A single tryptophan stood in the site studied here, on a short helix of the target beside a surface of strands and loops. The target was a DUF2948 family protein from Oceanibaculum nanhaiense, and the binder was a three-helix minibinder of 73 residues.

Target sequence: MTDFRPLKLRGEDAEDMAVIAACLQDAVVPVEDMLFRPGSENAPGEFVMVAQRFRWEMLGPDEKPVEGDRYERVLCGITFQGVHRTRLSGIDRKGDRDGLLSLLTLVATEEQGAARIDLVFAGDKAIRLEVARPDCTLEDYGLPWPTIFRPRHPAAG

Starting binder: SESDEESREQLRELRKQMGGRVKNNIERSKEILLLLLEEFQAAKNSRDKDGDDDEDLEEKMQFIKDALKALFN

A model of the two together, with the target as the first chain:
Amino acid sequence: MTDFRPLKLRGEDAEDMAVIAACLQDAVVPVEDMLFRPGSENAPGEFVMVAQRFRWEMLGPDEKPVEGDRYERVLCGITFQGVHRTRLSGIDRKGDRDGLLSLLTLVATEEQGAARIDLVFAGDKAIRLEVARPDCTLEDYGLPWPTIFRPRHPAAG
Amino acid sequence: SESDEESREQLRELRKQMGGRVKNNIERSKEILLLLLEEFQAAKNSRDKDGDDDEDLEEKMQFIKDALKALFN
């Protein structure tokens, strides 16, 4: 993988979603860019979010990012299709619009012709999407930009 | 279709490039969720002592429990 190639992924089962979840590790998600489109009689609903994702795919398979080194982030859109119910926990869409959420994990659960997508963010915030099946699109937009890796640390300084 | 073929190719390449990272991300997610559940349980104990039953806290705990169950499958 020596050439830049924007991701254009469609996840269709839990195994695909595990790959997408890894691509979104440490992603930053603005609340104001979340779109909740309710379903109708003729069109299932959808959930859209925008993420500033760390480009983990540019590292080697076992490579760990080094503090102070330069890496890349890129803007991406993530769309979940077939959403028939959305549950929010700890998120106030009106009061939190300027907030930036740190995505901790994304988990897809499949069960007897139905599925759930759980998005868990830092700060005790979560979104649950009840879907017919996993159907998630991740698409990079624009050019990556440089970022400096700064690991989270319990010690101050 | 053309875009489906591109996605399948990219997912294949990502599994090769990030296979160990996917596994590590799952383990990290388990650790984070267990810590969150522990924090919510402590918060619930404090609120029960005050006689306040927080339905939002119960829902947060259920979200975490469901996600953990999926990760341990």
């Amino acid at each position: 993988m020596t050439d830049f190639r924007p991701l254009k992924l469609r996840g269709e089962d839990a195994e695909d979603m595990a790959v997408i979840a890894a691509c979104l590790q440490d992603a930053v998600v603005p609340v104001e860019d979340m779109l909740f489109r309710p379903g109708s009689e003729n069109a299932p609903g959808e959930f859209v979010m925008v993420a500033q994702r760390f480009r983990w795919e540019m590292l080697g398979p076992d490579e760990k990012p080094v503090e102070g080194d330069r890496y890349e982030r890129v803007l991406c859109g993530i769309t979940f299709q077939g959403v028939h119910r959305t549950r929010l926990s700890g998120i106030d869409r009106k009061g939190d619009r300027d907030g930036l959420l740190s995505l901790l994990t994304l988990v897809a659960t499949e069960e007897q012709g139905a599925a759930r997508i759980d998005l868990v963010f830092a700060g005790d915030k979560a979104i649950r999407l009840e879907v017919a099946r996993p159907d998630c699109t991740l698409e990079d937009y624009g050019l990556p930009w440089p970022t400096i890796f700064r690991p989270r640390h319990p010690a101050a300084g | 279709s053309e875009s489906d073929e591109e996605s399948r190719e990219q997912l294949r390449e990502l599994r090769k490039q990030m296979g160990g990272r996917v596994k590590n991300n799952i383990e990290r997610s388990k650790e984070i969720l267990l810590l969150l559940l522990e924090e919510f349980q402590a918060a619930k104990n404090s609120r029960d002592k005050d006689g306040d039953d927080d339905e939002d806290l119960e829902e947060k705990m259920q979200f975490i429990k469901d996600a953990l169950k999926a990760l341990f499958n």

Every structure described here, and every gain, loss or lack of change, was computed rather than measured. Each mutant was built from the baseline, the best design up to that point, and compared with it.

The first mutant combined V22W and D66Y. Binder V22, in helix 2, had rested on target A18 and A22, while binder D66, in helix 3, had formed a salt bridge with target R128. The model said that the pair greatly weakened the interface, and it could not place the mutant reliably. Tryptophan may have crowded the target helix, and tyrosine gave up a charge pair, but the two effects could not be separated.

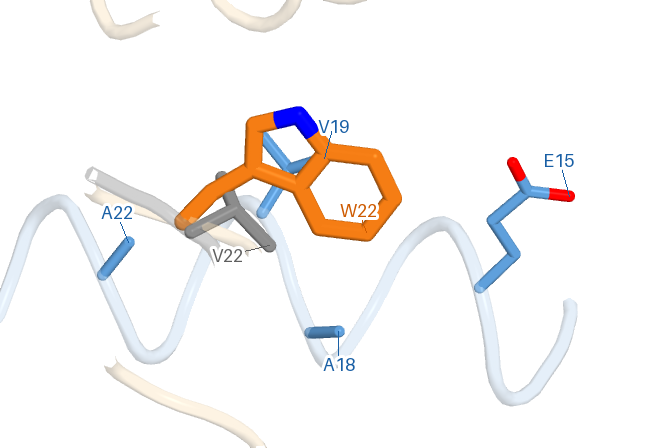
V22W near target E15, A18, V19 and A22, with the old side chain gray, the new one orange and the target's residues blue. Each close-up shows one of several predicted models, with close polar atoms joined by dashes; the description keeps to bonds found in a majority of the models.

A67Y changed a helix 3 alanine that lay against target V107. Following this mutation, the binder was predicted to bind less tightly. No dependable pose emerged. An alanine in direct contact with a strand often marks a close fit, so there was probably too little room for an aromatic ring.

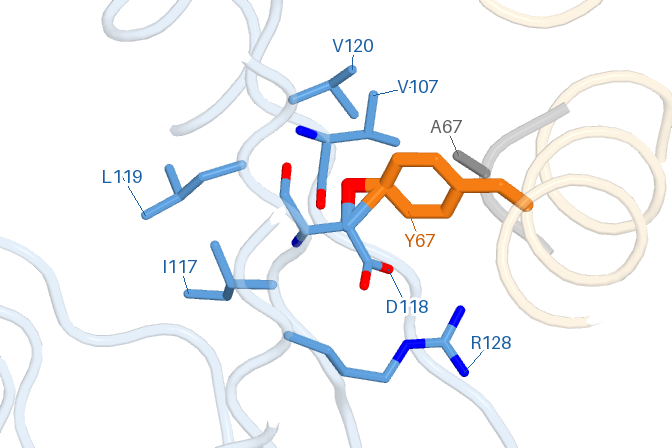
A67Y with target V107, D118, V120 and R128.

One helical turn along, L71M replaced a leucine that also touched target V107. The short version was that binding likely did not change. Methionine kept the contact, suggesting that a flexible hydrophobic chain of similar size could do the same job. The baseline kept its leucine.

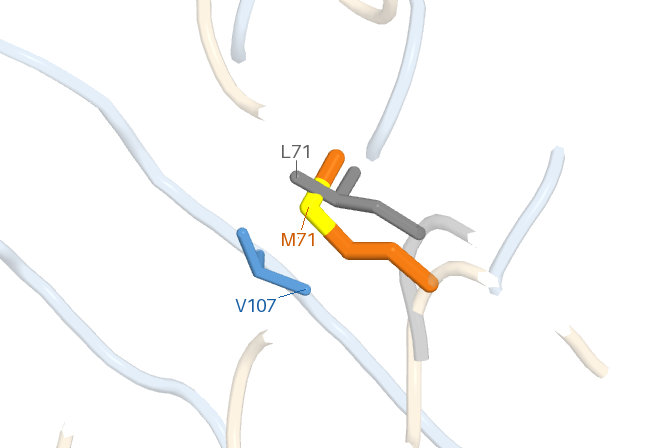
L71M beside target V107.

Q10L came together with D56S. Binder Q10, in helix 1, had hydrogen-bonded to the backbone of target P6 and K8 and leaned on L7 and L9, whereas binder D56, in helix 3, had no lasting partner on the target. With both mutations, the binder was expected to bind less avidly. Its placement was uncertain. A leucine side chain cannot form hydrogen bonds, which made Q10L the likelier cause, although D56S could not be excluded.

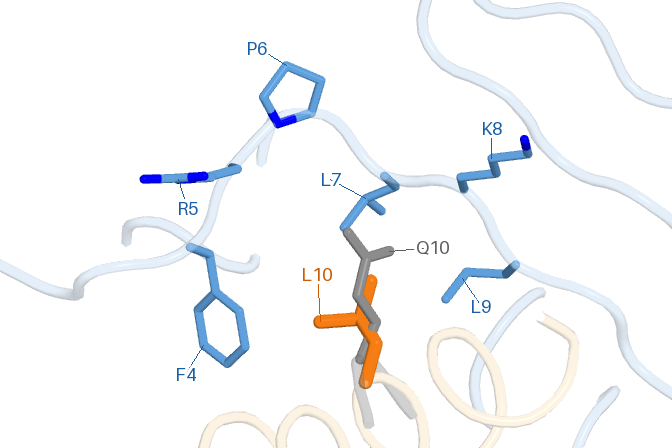
Q10L alongside target P6, L7, K8 and L9.

L33I altered a helix 2 leucine lying across target T105 and V120. Introducing it gave no appreciable shift in predicted binding. Isoleucine only grazed T105, so the leucine's fuller contact apparently contributed little. The mutation was not kept.

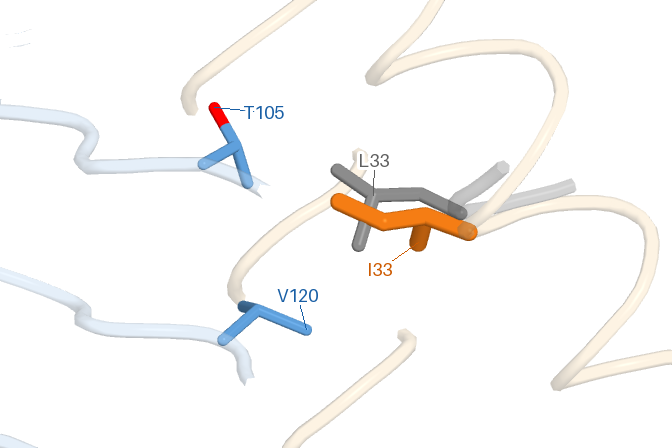
L33I with target T105 and V120.

F40W enlarged a helix 2 ring that sat against D124, in a target loop. The modelled grip of this variant neither tightened nor loosened. Tryptophan kept the contact and added a hydrogen bond to D124, and binder E39 no longer lay near that like charge. These seemingly favorable changes brought no net gain, and the baseline stood.

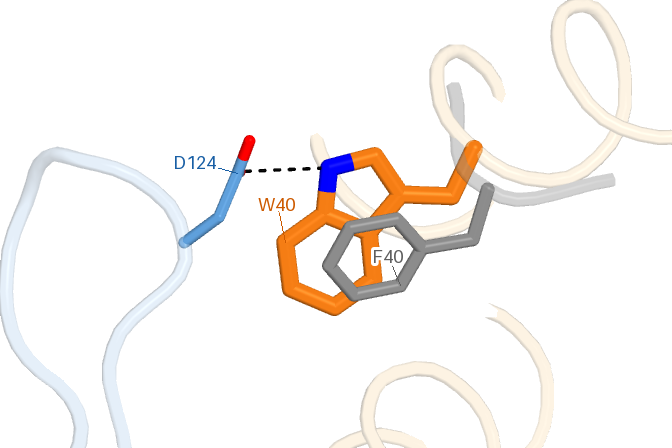
F40W next to target D124.

The next mutant paired L11I with D66A. Binder L11, in helix 1, had nestled among target L9, D16 and V19, and binder D66 had paired with target R128. The model said that these mutations weakened the interface, and it offered no trustworthy pose. This was another setback involving D66, which hinted that its charge mattered, but isoleucine's different branching could also have disturbed the fit.

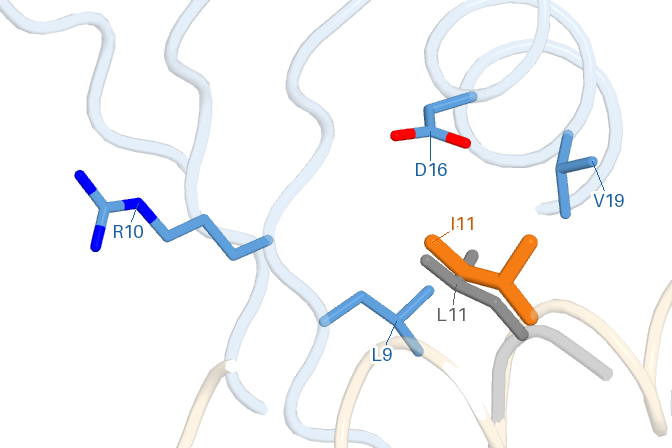
L11I among target L9, R10, D16 and V19.

L14N and L36R were made together. Binder L14, in helix 1, had covered target L9 and V19, while binder L36, in helix 2, had only brushed V120 and D124. Following these mutations, the binder was predicted to bind far less tightly, and it could not be positioned with confidence. Both put polar groups in place of leucine, which may have spoiled hydrophobic contact with the target or the binder's own core. Neither could be blamed alone.

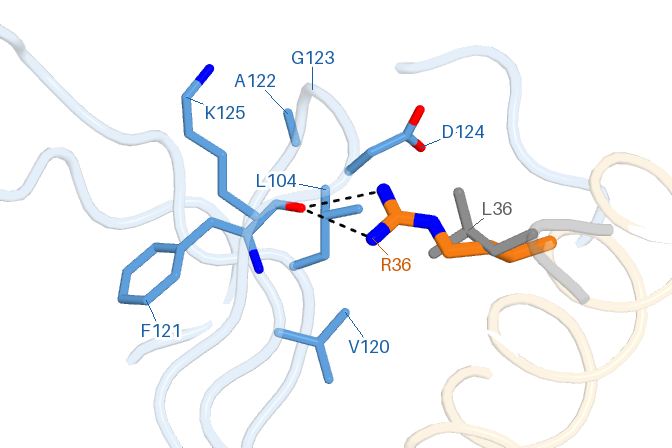
L36R near target L104, V120 and D124.

F40Y was combined with K60Q. Binder F40 had lain against target D124, and K60, in helix 3, had been in marginal contact with target S89. In short, there was likely no change in binding. Tyrosine only skimmed S89, and glutamine found no regular partner. The original contacts seemed dispensable in this combination, and neither mutation was retained.

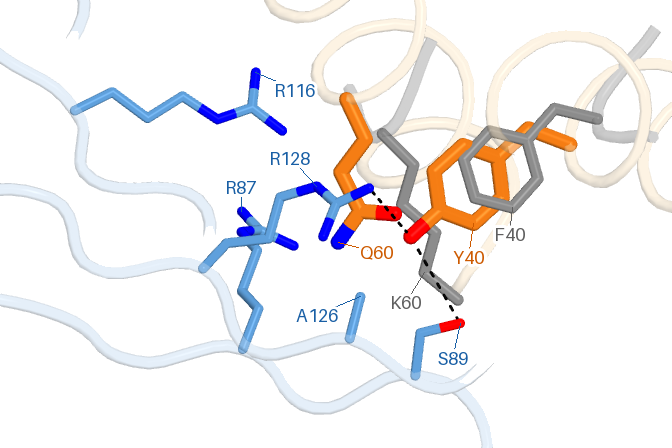
F40Y and K60Q near target R87, S89 and A126, with the old binder laid onto the new pose.

S7P changed a serine early in helix 1 that touched target L9 and hydrogen-bonded to the backbone of R10. With this mutation, the binder was expected to bind much more avidly, and the mutant became the baseline. Proline lay along target K8, L9 and R10, with a main-chain hydrogen bond to R10. Binder R8 gained contact with target R10 and a salt bridge to E12, while binder Q10 let go of P6, L7 and L9. The rigid ring probably set this end of the helix in a shape that suited the target strand.

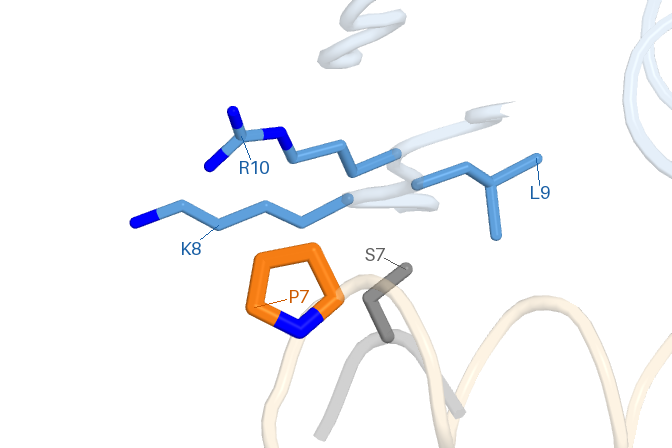
S7P against target K8, L9 and R10.

R21W replaced a helix 2 arginine that lay along target W56 and L59 and hydrogen-bonded to the backbone of G60 and E63. Introducing it brought a decline in predicted binding. The new ring touched target A22, C23 and W56, and binder N25 gained a hydrogen bond to target Q25, but the bonds to the loop were gone. Arginine probably suited this spot because its long stem could cover hydrophobic residues while its tip reached backbone oxygens.

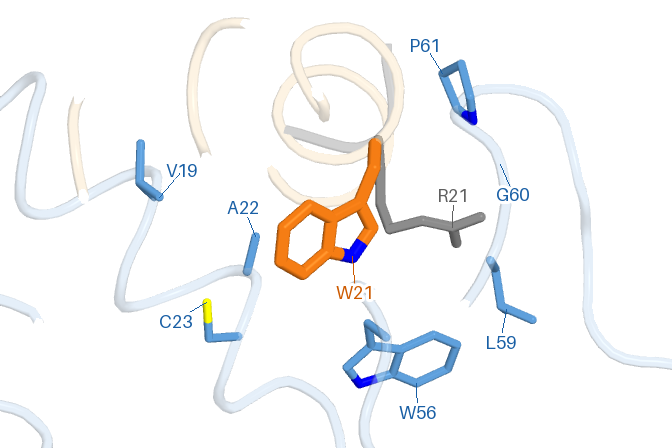
R21W with target A22, C23, W56, L59 and G60.

L11V shortened a leucine that, in the new baseline, touched target L9, D16, V19 and I20. The computed grip stayed about the same. Valine kept all these partners except I20, and binder R15 lost its salt bridge to target D16. A smaller branched residue thus appeared sufficient here. That cast more suspicion on D66A in the earlier pairing with L11I, though the baseline had since changed. Leucine stayed.

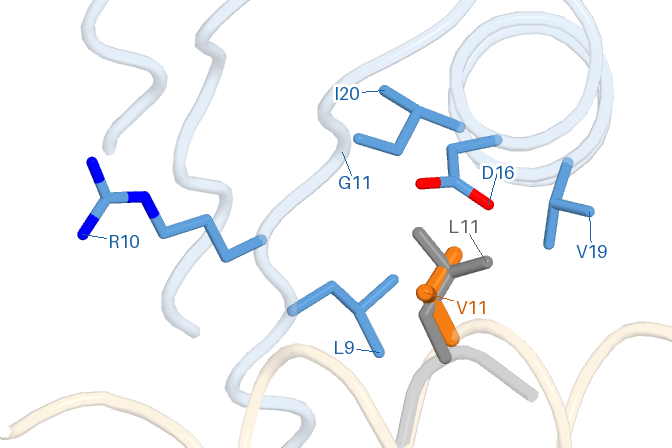
L11V among target L9, D16, V19 and I20.

A43R arrived with K60L. Binder A43, in helix 2, had made no persistent target contact, and binder K60 had lightly touched S89 and D124. The model said that the pair strengthened the interface, and both mutations entered the baseline. R43 formed a salt bridge with target D124, and L60 settled against the same residue. Binder I26 also reached target A18, and binder E39 no longer sat near D124. Charge pairing and closer packing were both plausible reasons, and the credit could not be divided.

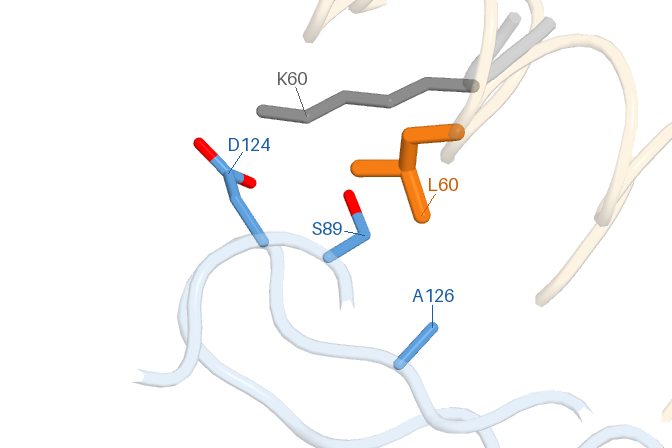
K60L with target S89, D124 and A126.

E55K reversed the charge of a helix 3 residue that had no steady hold on the target. Following this mutation, the binder was predicted to bind as tightly as the baseline. Lysine also found no partner, which probably explained the indifference. A salt bridge between binder D66 and target R116 disappeared at no evident cost. The mutation was left out.

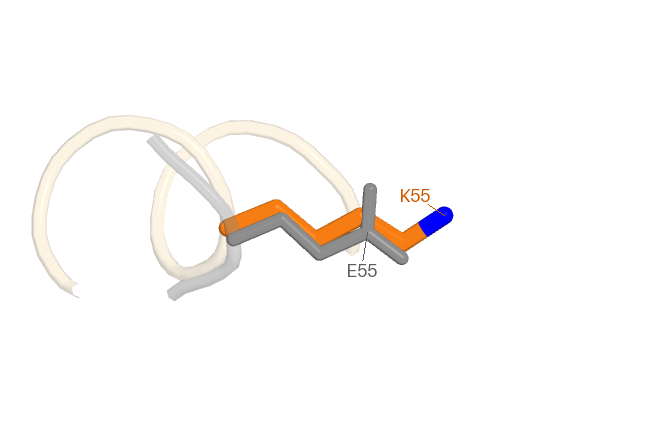
E55K, with no target residue close enough to be drawn.

Q62E put a charge on a helix 3 residue that had just reached target R128. The short version was again likely no change in binding. Glutamate formed a salt bridge with target R87, already the partner of binder E59. An exposed ion pair often barely repays the cost of shedding water, which may have been the case here. The baseline kept glutamine.

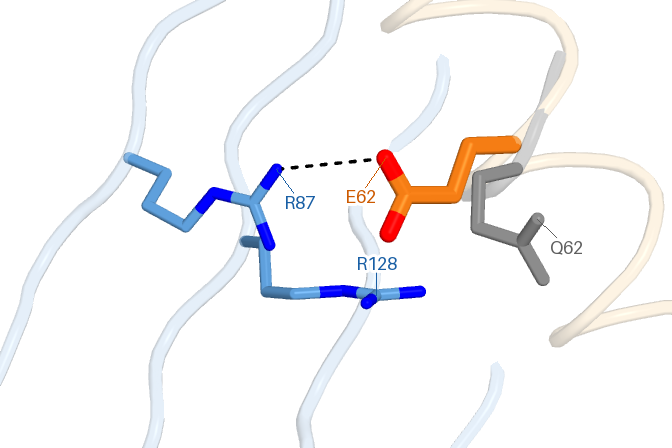
Q62E with target R87 and R128.

A70L enlarged a helix 3 alanine that sat against target T109. With leucine there, the binder was expected to bind far less avidly. The T109 contact survived, but binder L33 lost target T105, and binder D66 no longer lay snugly against R128. The extra bulk probably wedged the helices away from the strands.

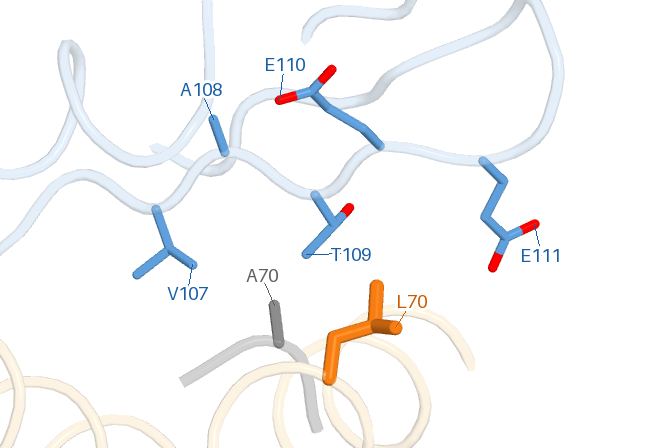
A70L near target V107, A108 and T109.

Q62E was then tried together with E2F. Binder Q62 had grazed target R128, while binder E2, in the N-terminal loop, had no stable contact. Introducing both produced no real shift in predicted binding. E62 again paired with target R87, F2 found no partner, and binder D4 lost its salt bridge to target R10. The ring apparently had nothing to cover, and neither mutation was kept.

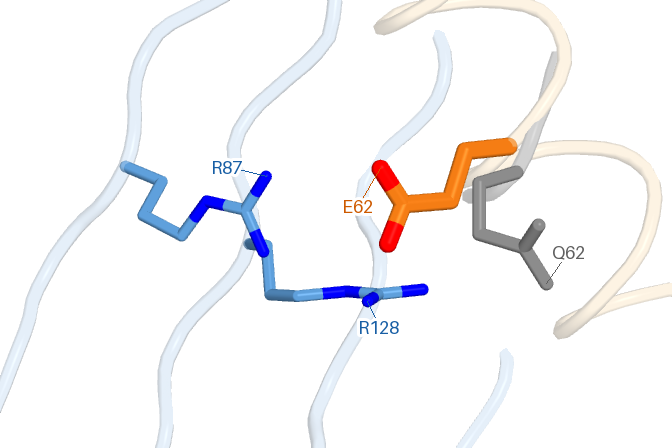
Q62E, from the mutant also carrying E2F, with target R87 and R128.

L14V trimmed a helix 1 leucine that rested on target L7, L9 and V19. The predicted grip neither tightened nor loosened. Valine made only faint contacts with these residues and with C23 and E57, and binder M18 lost C23. Binder Q10 regained target L7 and L9, and binder Q17 settled against E57, which perhaps compensated. Unlike the asparagine tried earlier alongside L36R, valine kept the position hydrophobic. The baseline was unchanged.

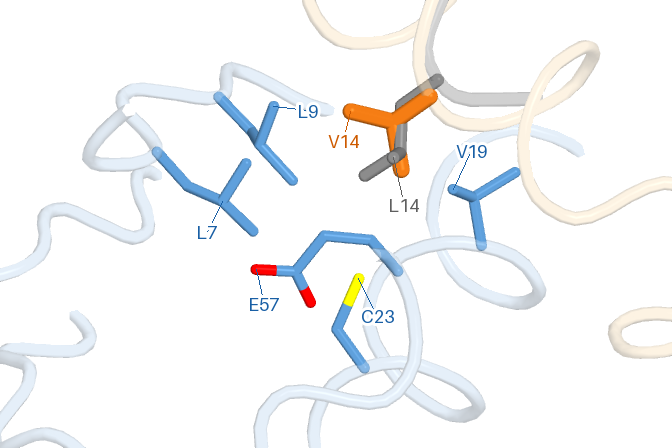
L14V among target L7, L9, V19, C23 and E57.

The best design overall carried S7P, A43R and K60L. It was predicted to bind far better than the starting binder, with a confidently modelled interface.

Final binder: SESDEEPREQLRELRKQMGGRVKNNIERSKEILLLLLEEFQARKNSRDKDGDDDEDLEELMQFIKDALKALFN

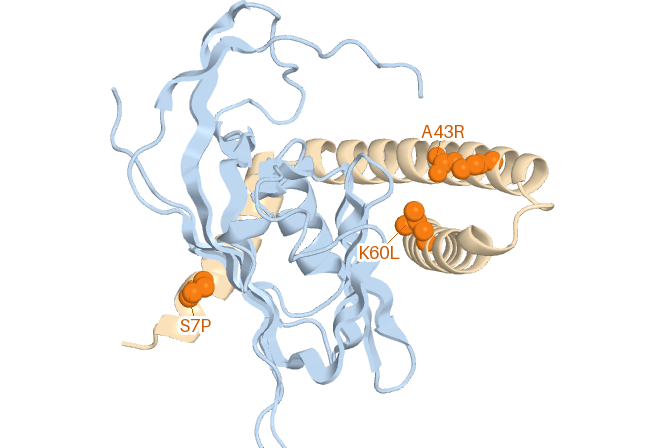
The final complex, with the target pale blue, the binder pale orange and the side chains that differ from the start as orange spheres.

At the target's N-terminal strand and helix, the predictions favored proline at binder position 7, lying along target K8 to R10, and hydrophobic residues at 11 and 14 over target L9 and V19, where leucine or valine served. They favored arginine at 21, spanning target W56 and the following loop backbone. On the opposite side they favored alanines at 67 and 70 against target V107 and T109, leucine or methionine at 71, and the combination of R43 and L60 around target D124. Evidence for keeping binder Q10, V22, L36 and the acidic D66 was weaker, since each was changed only in a double mutant.

The predictions argued against bulk at binder positions 67 and 70, against tryptophan in place of R21 and, less certainly, against a polar residue at 14. An added hydrogen bond at 40 or salt bridge at 62 brought no computed gain, so a new contact alone was not enough to improve a design.